The target is a nucleotide pyrophosphohydrolase from Treponema: MKINELLQNLQLNWQEELQKDEWFFAKERDKINSSFTVEESFNAIMKVVFFIQSEANAYLCTELVDILYLLIRKSDTTEIPKDFVTNLQVLKKRLAKDMYSLNILKEIESYYRI

The starting binder is an antibody Fv: VH: QVQLQESGPGLVKPSETLSLTCTVSGFSVSDANLHWVRQAPGKGLEWLGVILLRGFKSYNTPFTSRLTISVDTSKNQFSLKLSSVTAADTAVYYCARTEDSGSVHWGQGTLVTVSS VL: EIVLTQSPDFQSVTPKEKVTITCRASQSVSSYLHWYQQKPDQSPKLLIKHASTLESGIPSRFSGSGSGTDFTLTINSLEAEDAATYYCQQINILPRTFGQGTKLEIK

Predicted complex (target, then binder):
């Protein structure tokens, strides 16, 4: 629930907010750090993965990859969510022209030892 | 140590394109929000535009038709192009890096004179 | 766009005195305001970030206060090296805008 509300707000408002505040996404990540529990962070991982797969805007996809990695680290576990490995290859294909995001996906692979 | 250094021609003819490069060290251009600011001789500071670490760009309104900001990650540089220059574009041009902490790091500036 | 108006434009001051410079915004910028010092032929130097936070390495005689539309830079016990032009900058919205500057000279 909490993650779904965050993602919907980003989809609707991120461009207007970023026009007003160059640090909008950094502040959104800070809110996740301060308010998400370990369990909420783990349960949010696959929801963000699927959201990236359906998101048309390349800039927002890049920012969502940072949020994904934040949630993975905040989950405080190396337990891999169900279906993550299968969907990782889909993410790599979708983000093929985004070297920043591909580097973050490599960091996630290292974290999960895959 | 974070450092920024502007470079480019000191003299540009009217109607041509002013091109400047900011070479940075101590950080990657892909990890920073990068601004251009200028200051006409004896005048105040004028903000030109920004490129955010993931490529979002915003330009000050008077410059939207003439200004392009871009990055070259392989050279760790970012650039400014200002087309159709006039004498009013004579200024010291600064590049700057901003941090979410509020800290700002400035280059030393480079004077560009627009003259025939 | 947000217009910032500084006062005074110019001030000639005696060493060791307290100096106050004001910045007024045309609409609220919350606490998203920076103060810079600029000496001749130098780049701007950040003094105060987010209205009141002293930048690392800046002497404690500098302080900032205010929020919304009215902001103040204070220099307690002015030193000769403080002769410079001072600018406020709002960072609340794009485009970023600067005040017109306040030039301080030492008597």
């Amino acid at each position: 629930m909490k993650i779904n509300e965050l993602l919907q707000n980003l989809q609707l408002n991120w461009q207007e907010e970023l026009q007003k505040d160059e640090w909008f996404f950094a502040k959104e990540r800070d809110k996740i750090n301060s308010s998400f529990t370990v369990e909420e962070s783990f349960n949010a991982i696959m929801k963000v993965v699927f959201f990236i797969q359906s998101e048309a805007n390349a800039y927002l996809c890049t920012e969502l990859v940072d949020i994904l990695y934040l949630l993975i680290r905040k989950s405080d576990t190396t337990e891999i969510p169900k279906d993550f490995v299968t969907n990782l290859q889909v993410l790599k294909k979708r983000l093929a022209k985004d070297m920043y995001s591909l580097n973050i996906l490599k960091e996630i692979e290292s974290y999960y030892r895959i | 140590q974070v450092q920024l250094q502007e470079s480019g021609p000191g003299l540009v003819k009217p109607s041509e394109t002013l091109s400047l490069t900011c070479t940075v060290s101590g950080f990657s251009v892909s990890d920073a929000n990068l601004h251009w600011v200028r200051q006409a001789p004896g005048k105040g500071l004028e903000w030109l535009g920004v490129i955010l670490l993931r490529g979002f760009k915003s330009y000050n309104t008077p410059f939207t038709s003439r200004l392009t900001i871009s990055v070259d990650t392989s050279k760790n540089q970012f650039s400014l192009k200002l087309s159709s220059v006039t004498a009013a574009d004579t200024a010291v041009y600064y590049c700057a890096r901003t941090e979410d902490s509020g800290s700002v790091h400035w280059g030393q500036g480079t004077l560009v004179t627009v003259s025939s | 766009e947000i217009v910032l108006t500084q006062s005074p434009d110019f001030q000639s001051v005696t060493p060791k005195e307290k100096v106050t410079i004001t910045c007024r915004a045309s609409q609220s910028v919350s606490s998203y305001l920076h103060w810079y010092q600029q000496k001749p032929d130098q780049s701007p130097k950040l003094l105060i970030k987010h209205a009141s936070t002293l930048e690392s390495g800046i002497p404690s005689r500098f302080s900032g206060s205010g929020s919304g539309t009215d902001f103040t830079l204070t220099i307690n016990s002015l030193e000769a090296e403080d002769a410079a032009t001072y600018y406020c900058q709002q960072i609340n919205i794009l485009p970023r805008t600067f005040g017109q500057g306040t030039k301080l000279e030492i008597k």

The site centres on a target loop carrying E22 and W23, with helices alongside. At the start, E22 takes hydrogen bonds from VH N33, VH H35 and VH T98 and forms a salt bridge with VL R96, while CDR-H2 lies against the helical residues L18, Y59, T62, E63, D66 and Y100. Binder residues are marked VH or VL, unmarked ones are the target's, and numbering runs sequentially along each chain. Every structure and binding outcome here is a computed prediction, not a measurement. Each design is compared with the reference, the best one so far.

Do R to N at VH position 54 and L to M at VL position 94 undermine what the starting design does well?

Result: Yes, predicted binding is far worse. VH R54 forms a salt bridge with D66 and a hydrogen bond to Y100, while VL L94 only grazes Q19. The shorter, neutral asparagine probably cannot do arginine's work, but the design has no reliable pose and the two effects cannot be separated.

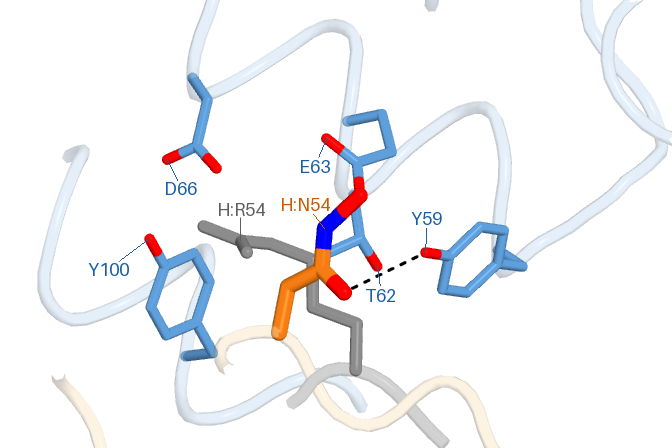
R to N at VH position 54, with the old side chain gray, the new one orange, and target Y59, T62, E63, D66 and Y100 blue. Here and below, any dashes link polar atoms that lie close in one sampled model; the discussion ignores those that don't recur across predictions.

Might I to K at VL position 93 make this a weaker binder?

Result: Not weaker; predicted stronger, in fact, and it becomes the reference. The isoleucine rests against K20, which the lysine hardly reaches. The benefit may arise elsewhere: VH R54 now forms a salt bridge with E63, VH S58 hydrogen-bonds to the Q19 backbone, and VL Y32 meets K27.

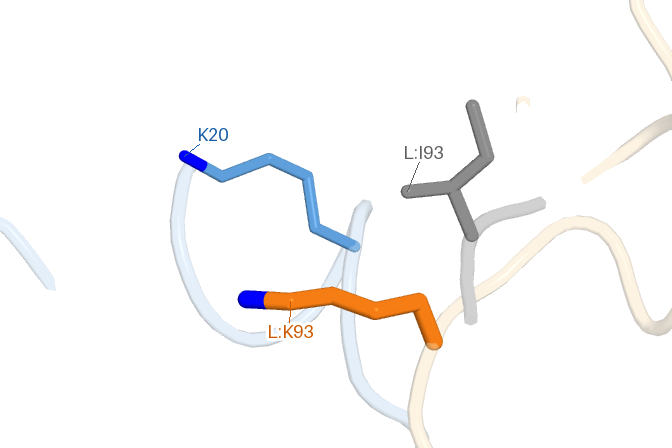
I to K at VL position 93, beside target K20.

Would you expect R to A at VH position 54, with D to S at VH position 100, to improve, impair or maintain binding?

Result: It likely impairs binding severely, and no dependable pose emerges. In the reference, VH R54 pairs with both E63 and D66, and VH D100 lies against W23. Alanine cannot make those salt bridges, though the serine may share the blame.

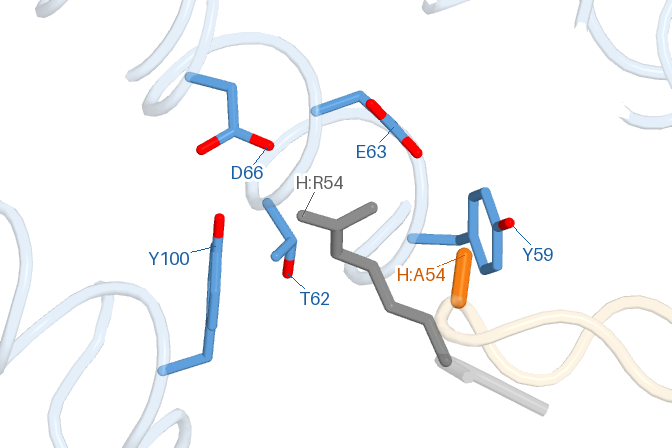
R to A at VH position 54, laid onto the reference pose near target Y59, E63 and D66.

Do R to F at VH position 54 and N to H at VL position 92 undermine the reference?

Result: Yes, heavily, in the prediction. Phenylalanine offers bulk but no charge for E63 and D66, and the VL replacement puts the hydrogen bond from VL N92 to K27 at risk. With the pose uncertain, either could matter.

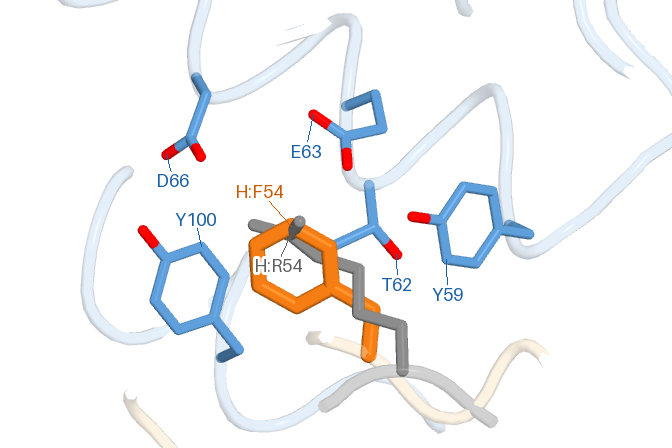
R to F at VH position 54, among target Y59, E63, D66 and Y100.

Can you tell whether R to F at VL position 96 makes a weaker binder?

Result: Yes, a far weaker one is predicted, with no settled pose. VL R96 supplies the salt bridge to E22. Since this replacement comes alone, it suggests that the enclosed carboxylate needs a positive partner, a role an aromatic ring cannot fill.

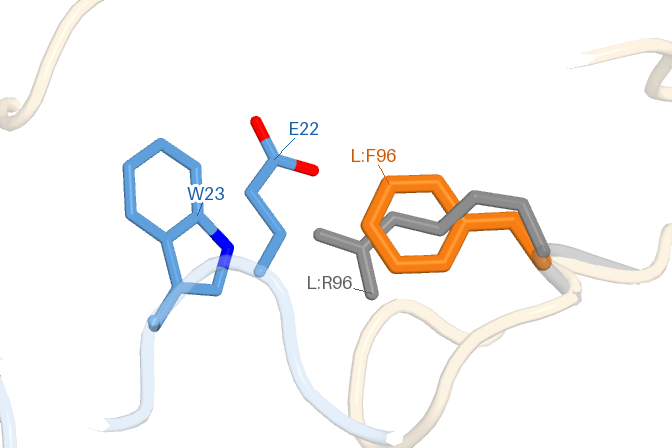
R to F at VL position 96, laid onto the reference pose beside target E22 and W23.

What is your estimate for K to T at VH position 57 with L to R at VL position 94: better, worse or unchanged?

Result: Likely much worse. VH K57 only brushes Q19, and the threonine makes no lasting contact. VL L94, however, lies along Q19, K20, D21 and E22, with a backbone hydrogen bond to K20, and the arginine keeps only the Q19 contact. VH R54 also loses its E63 salt bridge and sits near the positive R29. A poorer fit along the loop is a plausible cause, though neither replacement is tested alone.

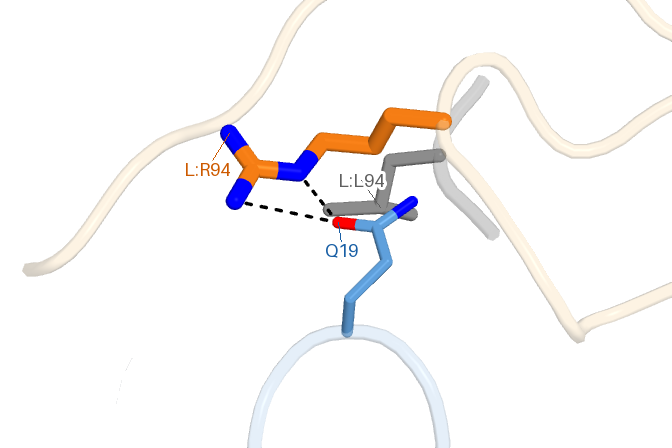
L to R at VL position 94 beside target Q19, with the old binder laid onto the new pose.

Do R to L at VH position 54 and K to N at VH position 57 undercut the reference's hold?

Result: Yes, modelled binding falls sharply, and the binder cannot be placed with confidence. VH K57 has little contact to lose, so suspicion falls on the leucine, which offers only hydrocarbon to the acidic E63 and D66.

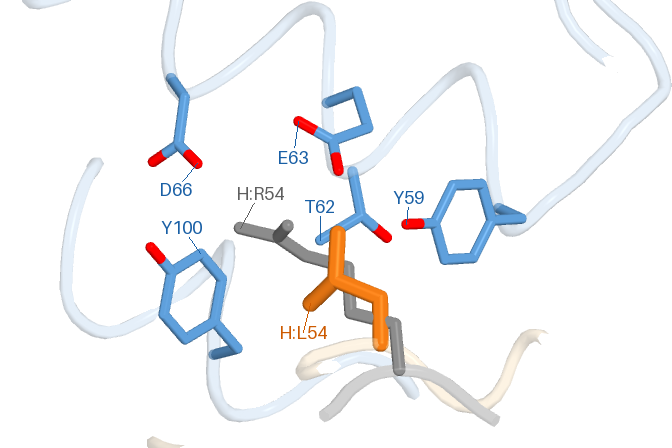
R to L at VH position 54, with target Y59, T62, E63 and D66.

Would R to D at VH position 54, together with N to Y at VL position 92, weaken the binder?

Result: Yes, it is computed to be far weaker, without a trustworthy pose. Aspartate would bring negative charge toward E63 and D66, presumably turning attraction into repulsion. The tyrosine may also forfeit the hydrogen bond to K27.

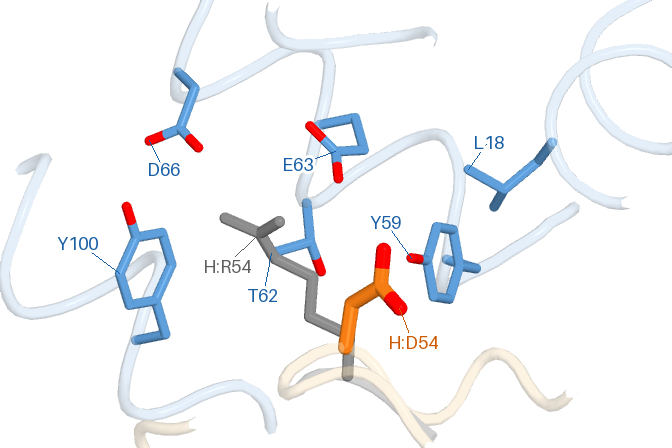
R to D at VH position 54, laid onto the reference pose near target L18, Y59, E63 and D66.

Should E to T at VH position 99 and Y to K at VL position 32 improve, impair or maintain binding?

Result: They are predicted to improve it, and both are carried forward. VH T99 makes a backbone hydrogen bond to W23, which the glutamate only skims. VL K32 trades the tyrosine's contact with K27 for a hydrogen bond to the K20 backbone. The pose shifts, bringing VH L53 onto W23, while VH R54 loses its E63 salt bridge and approaches R29. The new contacts around the loop seem to outweigh those costs, but neither replacement can claim sole credit.

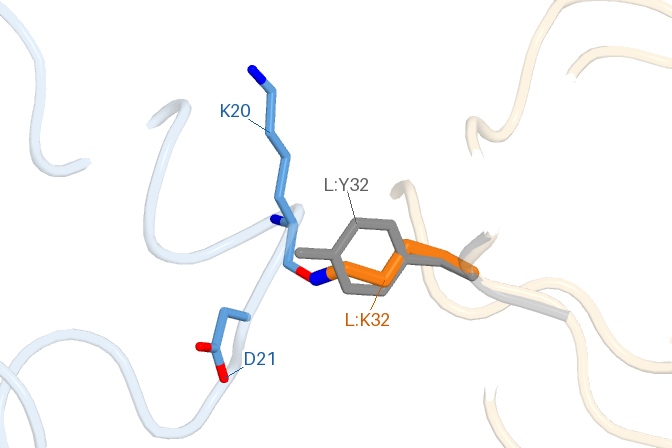
Y to K at VL position 32 near target K20 and D21, with the old binder laid onto the new pose.

Do R to K at VH position 54 and T to G at VH position 98 undermine this new reference?

Result: Yes, predicted binding is worse. The lysine forms salt bridges with E63 and D66 but lacks arginine's hydrogen bond to Y100. The glycine gives up threonine's hydrogen bond and packing with E22, and merely grazes W23. Also lost are the bonds from VH H35 to E22 and from VL K32 to K20, and the contact of VH L53 with W23. Keeping the positive charge may preserve the pose while the hold on the loop loosens.

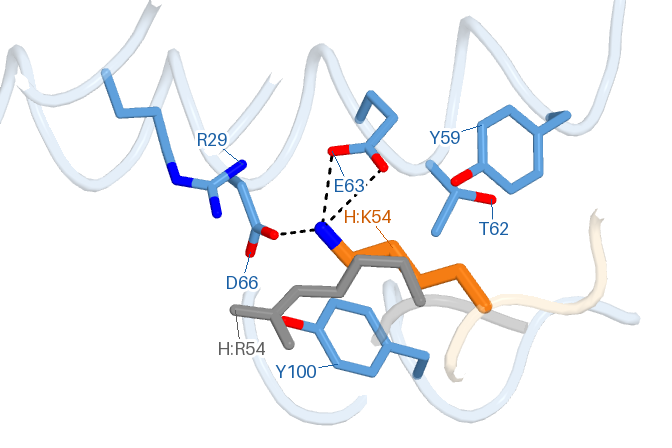
R to K at VH position 54, among target R29, E63, D66 and Y100.

Might L to D at VH position 52 and N to S at VL position 92 give a weaker binder?

Result: Yes, much weaker by prediction, with no clear pose. VH L52 nestles against L18 and E22, whereas VL N92 now scarcely reaches Q19 and K20. Aspartate would remove nonpolar packing and set one acid beside another, making it the likelier cause.

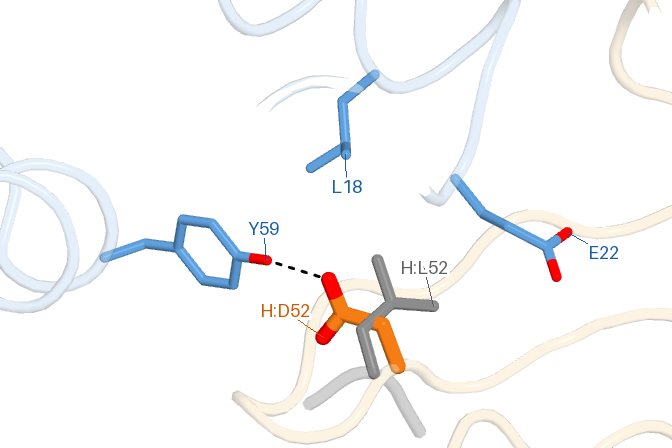
L to D at VH position 52, with target L18, E22 and Y59.

How would you judge F to Y at VH position 56 with T to E at VH position 99: a gain, a loss or neither?

Result: A predicted gain, and this design becomes the reference. The tyrosine keeps phenylalanine's contacts with L18 and Y59 and also reaches W14. VH position 99 returns to its starting glutamate and loses the backbone bond to W23. Next door, VH D100 gains a salt bridge with K27, though it also nears the negative D21. Broader aromatic packing is a reasonable explanation, but the restored glutamate may contribute.

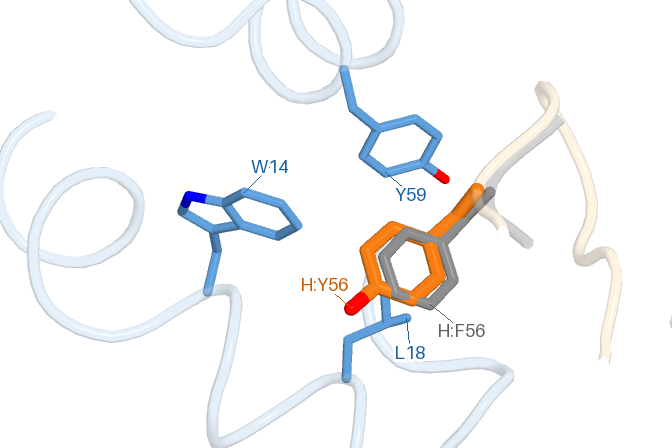
F to Y at VH position 56, with target W14, L18 and Y59.

Do D to W at VH position 100 and K to W at VL position 32 undermine what the reference does well?

Result: Yes, expected binding drops a long way. VH W100 spreads over W23, A26 and K27 but gives up the salt bridge with K27. VL W32 hardly meets K20, losing the lysine's hydrogen bond, and VL L94 loses its backbone bond to Q19. The added packing, even with a new backbone bond from VH E99 to W23, apparently cannot repay these polar losses.

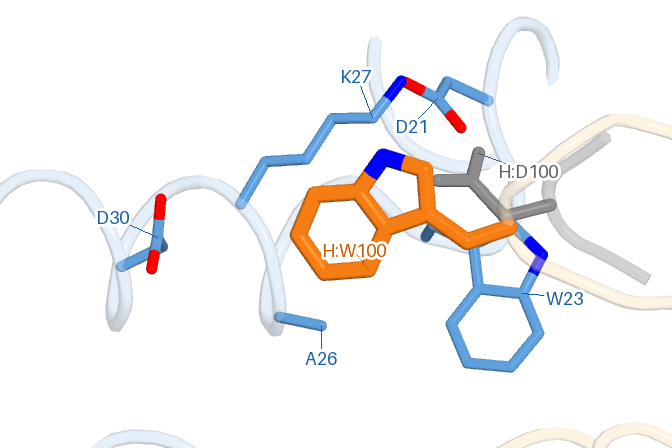
D to W at VH position 100, near target D21, W23, A26 and K27.

Does L to D at VH position 52, on its own, make a weaker binder?

Result: Yes, far weaker in the model, and again no reliable pose is found. This design isolates the aspartate and shows that it suffices for a large predicted loss, probably because it cannot pack against L18 and E22 as leucine does.

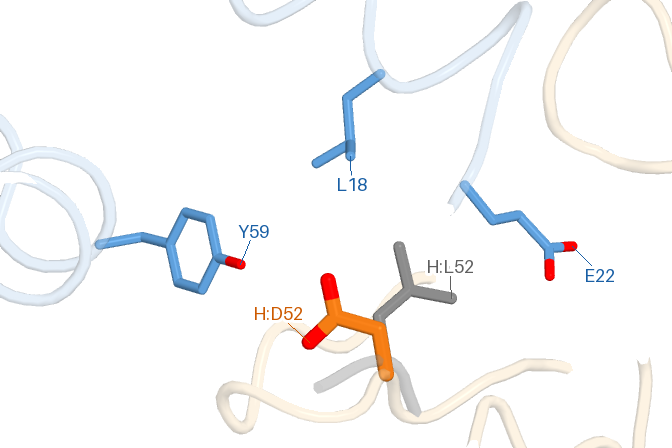
L to D at VH position 52, laid onto the reference pose beside target L18, E22 and Y59.

Will L to N at VL position 94 improve, impair or maintain binding?

Result: It is predicted to impair it. The leucine rests on Q19 and hydrogen-bonds to it through the backbone, while the asparagine makes only glancing contact. VL R96 loses its bond to the Q19 backbone, and VH D100 its salt bridge with K27. Leucine's nonpolar shape may help seat CDR-L3.

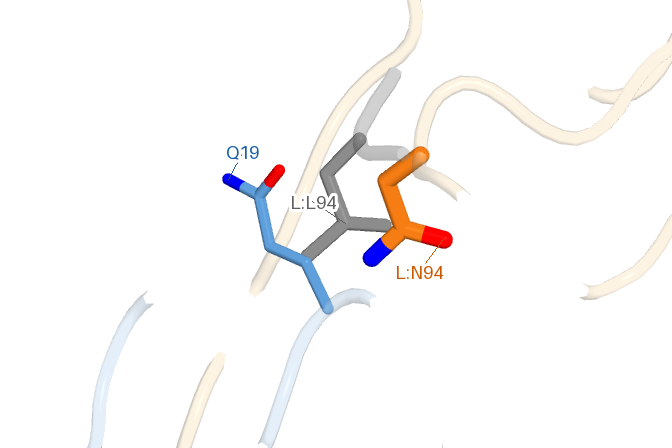
L to N at VL position 94, beside target Q19.

Do D to T at VH position 31 and L to K at VH position 52 erode the reference's hold?

Result: Yes, predicted binding is far poorer and the pose is unresolved. VH D31 only brushes W23, so losing the packing of VH L52 on L18 and E22 seems the larger problem. A charge that could complement E22 is apparently no substitute in this pairing.

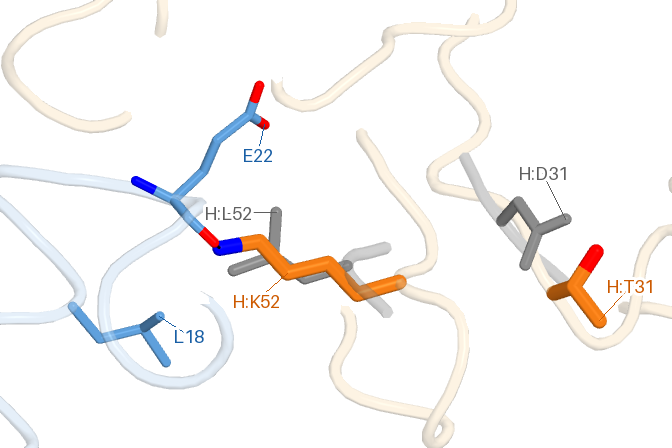
L to K at VH position 52 and D to T at VH position 31, with target L18 and E22.

Could L to P at VH position 52 leave the binder weaker?

Result: Yes, it is modelled as much weaker, with no convincing pose. Proline is nonpolar, but it is shorter than leucine and constrains the backbone. It may fail to reach L18 and E22, or it may distort CDR-H2.

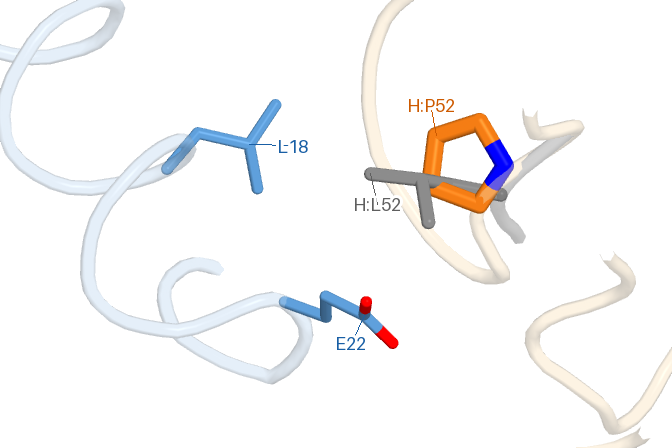
L to P at VH position 52, laid onto the reference pose near target L18 and E22.

The best design overall is: VH: QVQLQESGPGLVKPSETLSLTCTVSGFSVSDANLHWVRQAPGKGLEWLGVILLRGYKSYNTPFTSRLTISVDTSKNQFSLKLSSVTAADTAVYYCARTEDSGSVHWGQGTLVTVSS VL: EIVLTQSPDFQSVTPKEKVTITCRASQSVSSKLHWYQQKPDQSPKLLIKHASTLESGIPSRFSGSGSGTDFTLTINSLEAEDAATYYCQQINKLPRTFGQGTKLEIK

It differs from the start by I to K at VL position 93, Y to K at VL position 32 and F to Y at VH position 56. It is predicted to bind far better than the starting design, with a confidently modelled interface.

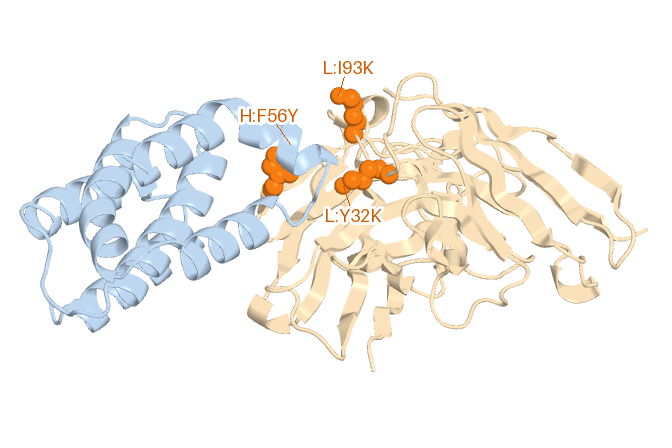
The whole final complex, with the target pale blue, the binder pale orange and the side chains that differ from the start as orange spheres.

What, then, does this target want from a binder? The predictions favor a polar pocket around E22, with hydrogen bonds from VH N33, VH H35 and VH T98 and a positive charge from VL R96. Beside it, they favor leucine at VH position 52, packed against L18 and E22. At VH position 54 they favor a long, positive side chain facing E63 and D66, with arginine also bonding to Y100, although this position is never varied alone.

Around that core, the favored design sets VH Y56 against W14, L18 and Y59, VH L53 and VH D100 against W23, and VL L94 against Q19. VH D100 also pairs with K27, and VL K32 bonds to the K20 backbone. Lysine is preferred to isoleucine at VL position 93, seemingly for indirect reasons.

The predictions argue against aspartate or proline at VH position 52, phenylalanine at VL position 96 and asparagine at VL position 94. With less certainty, because the replacements come in pairs, they also argue against neutral or acidic residues at VH position 54, lysine at VH position 52, glycine at VH position 98, arginine at VL position 94, and trading the polar contacts at VH position 100 and VL position 32 for the bulk of tryptophan.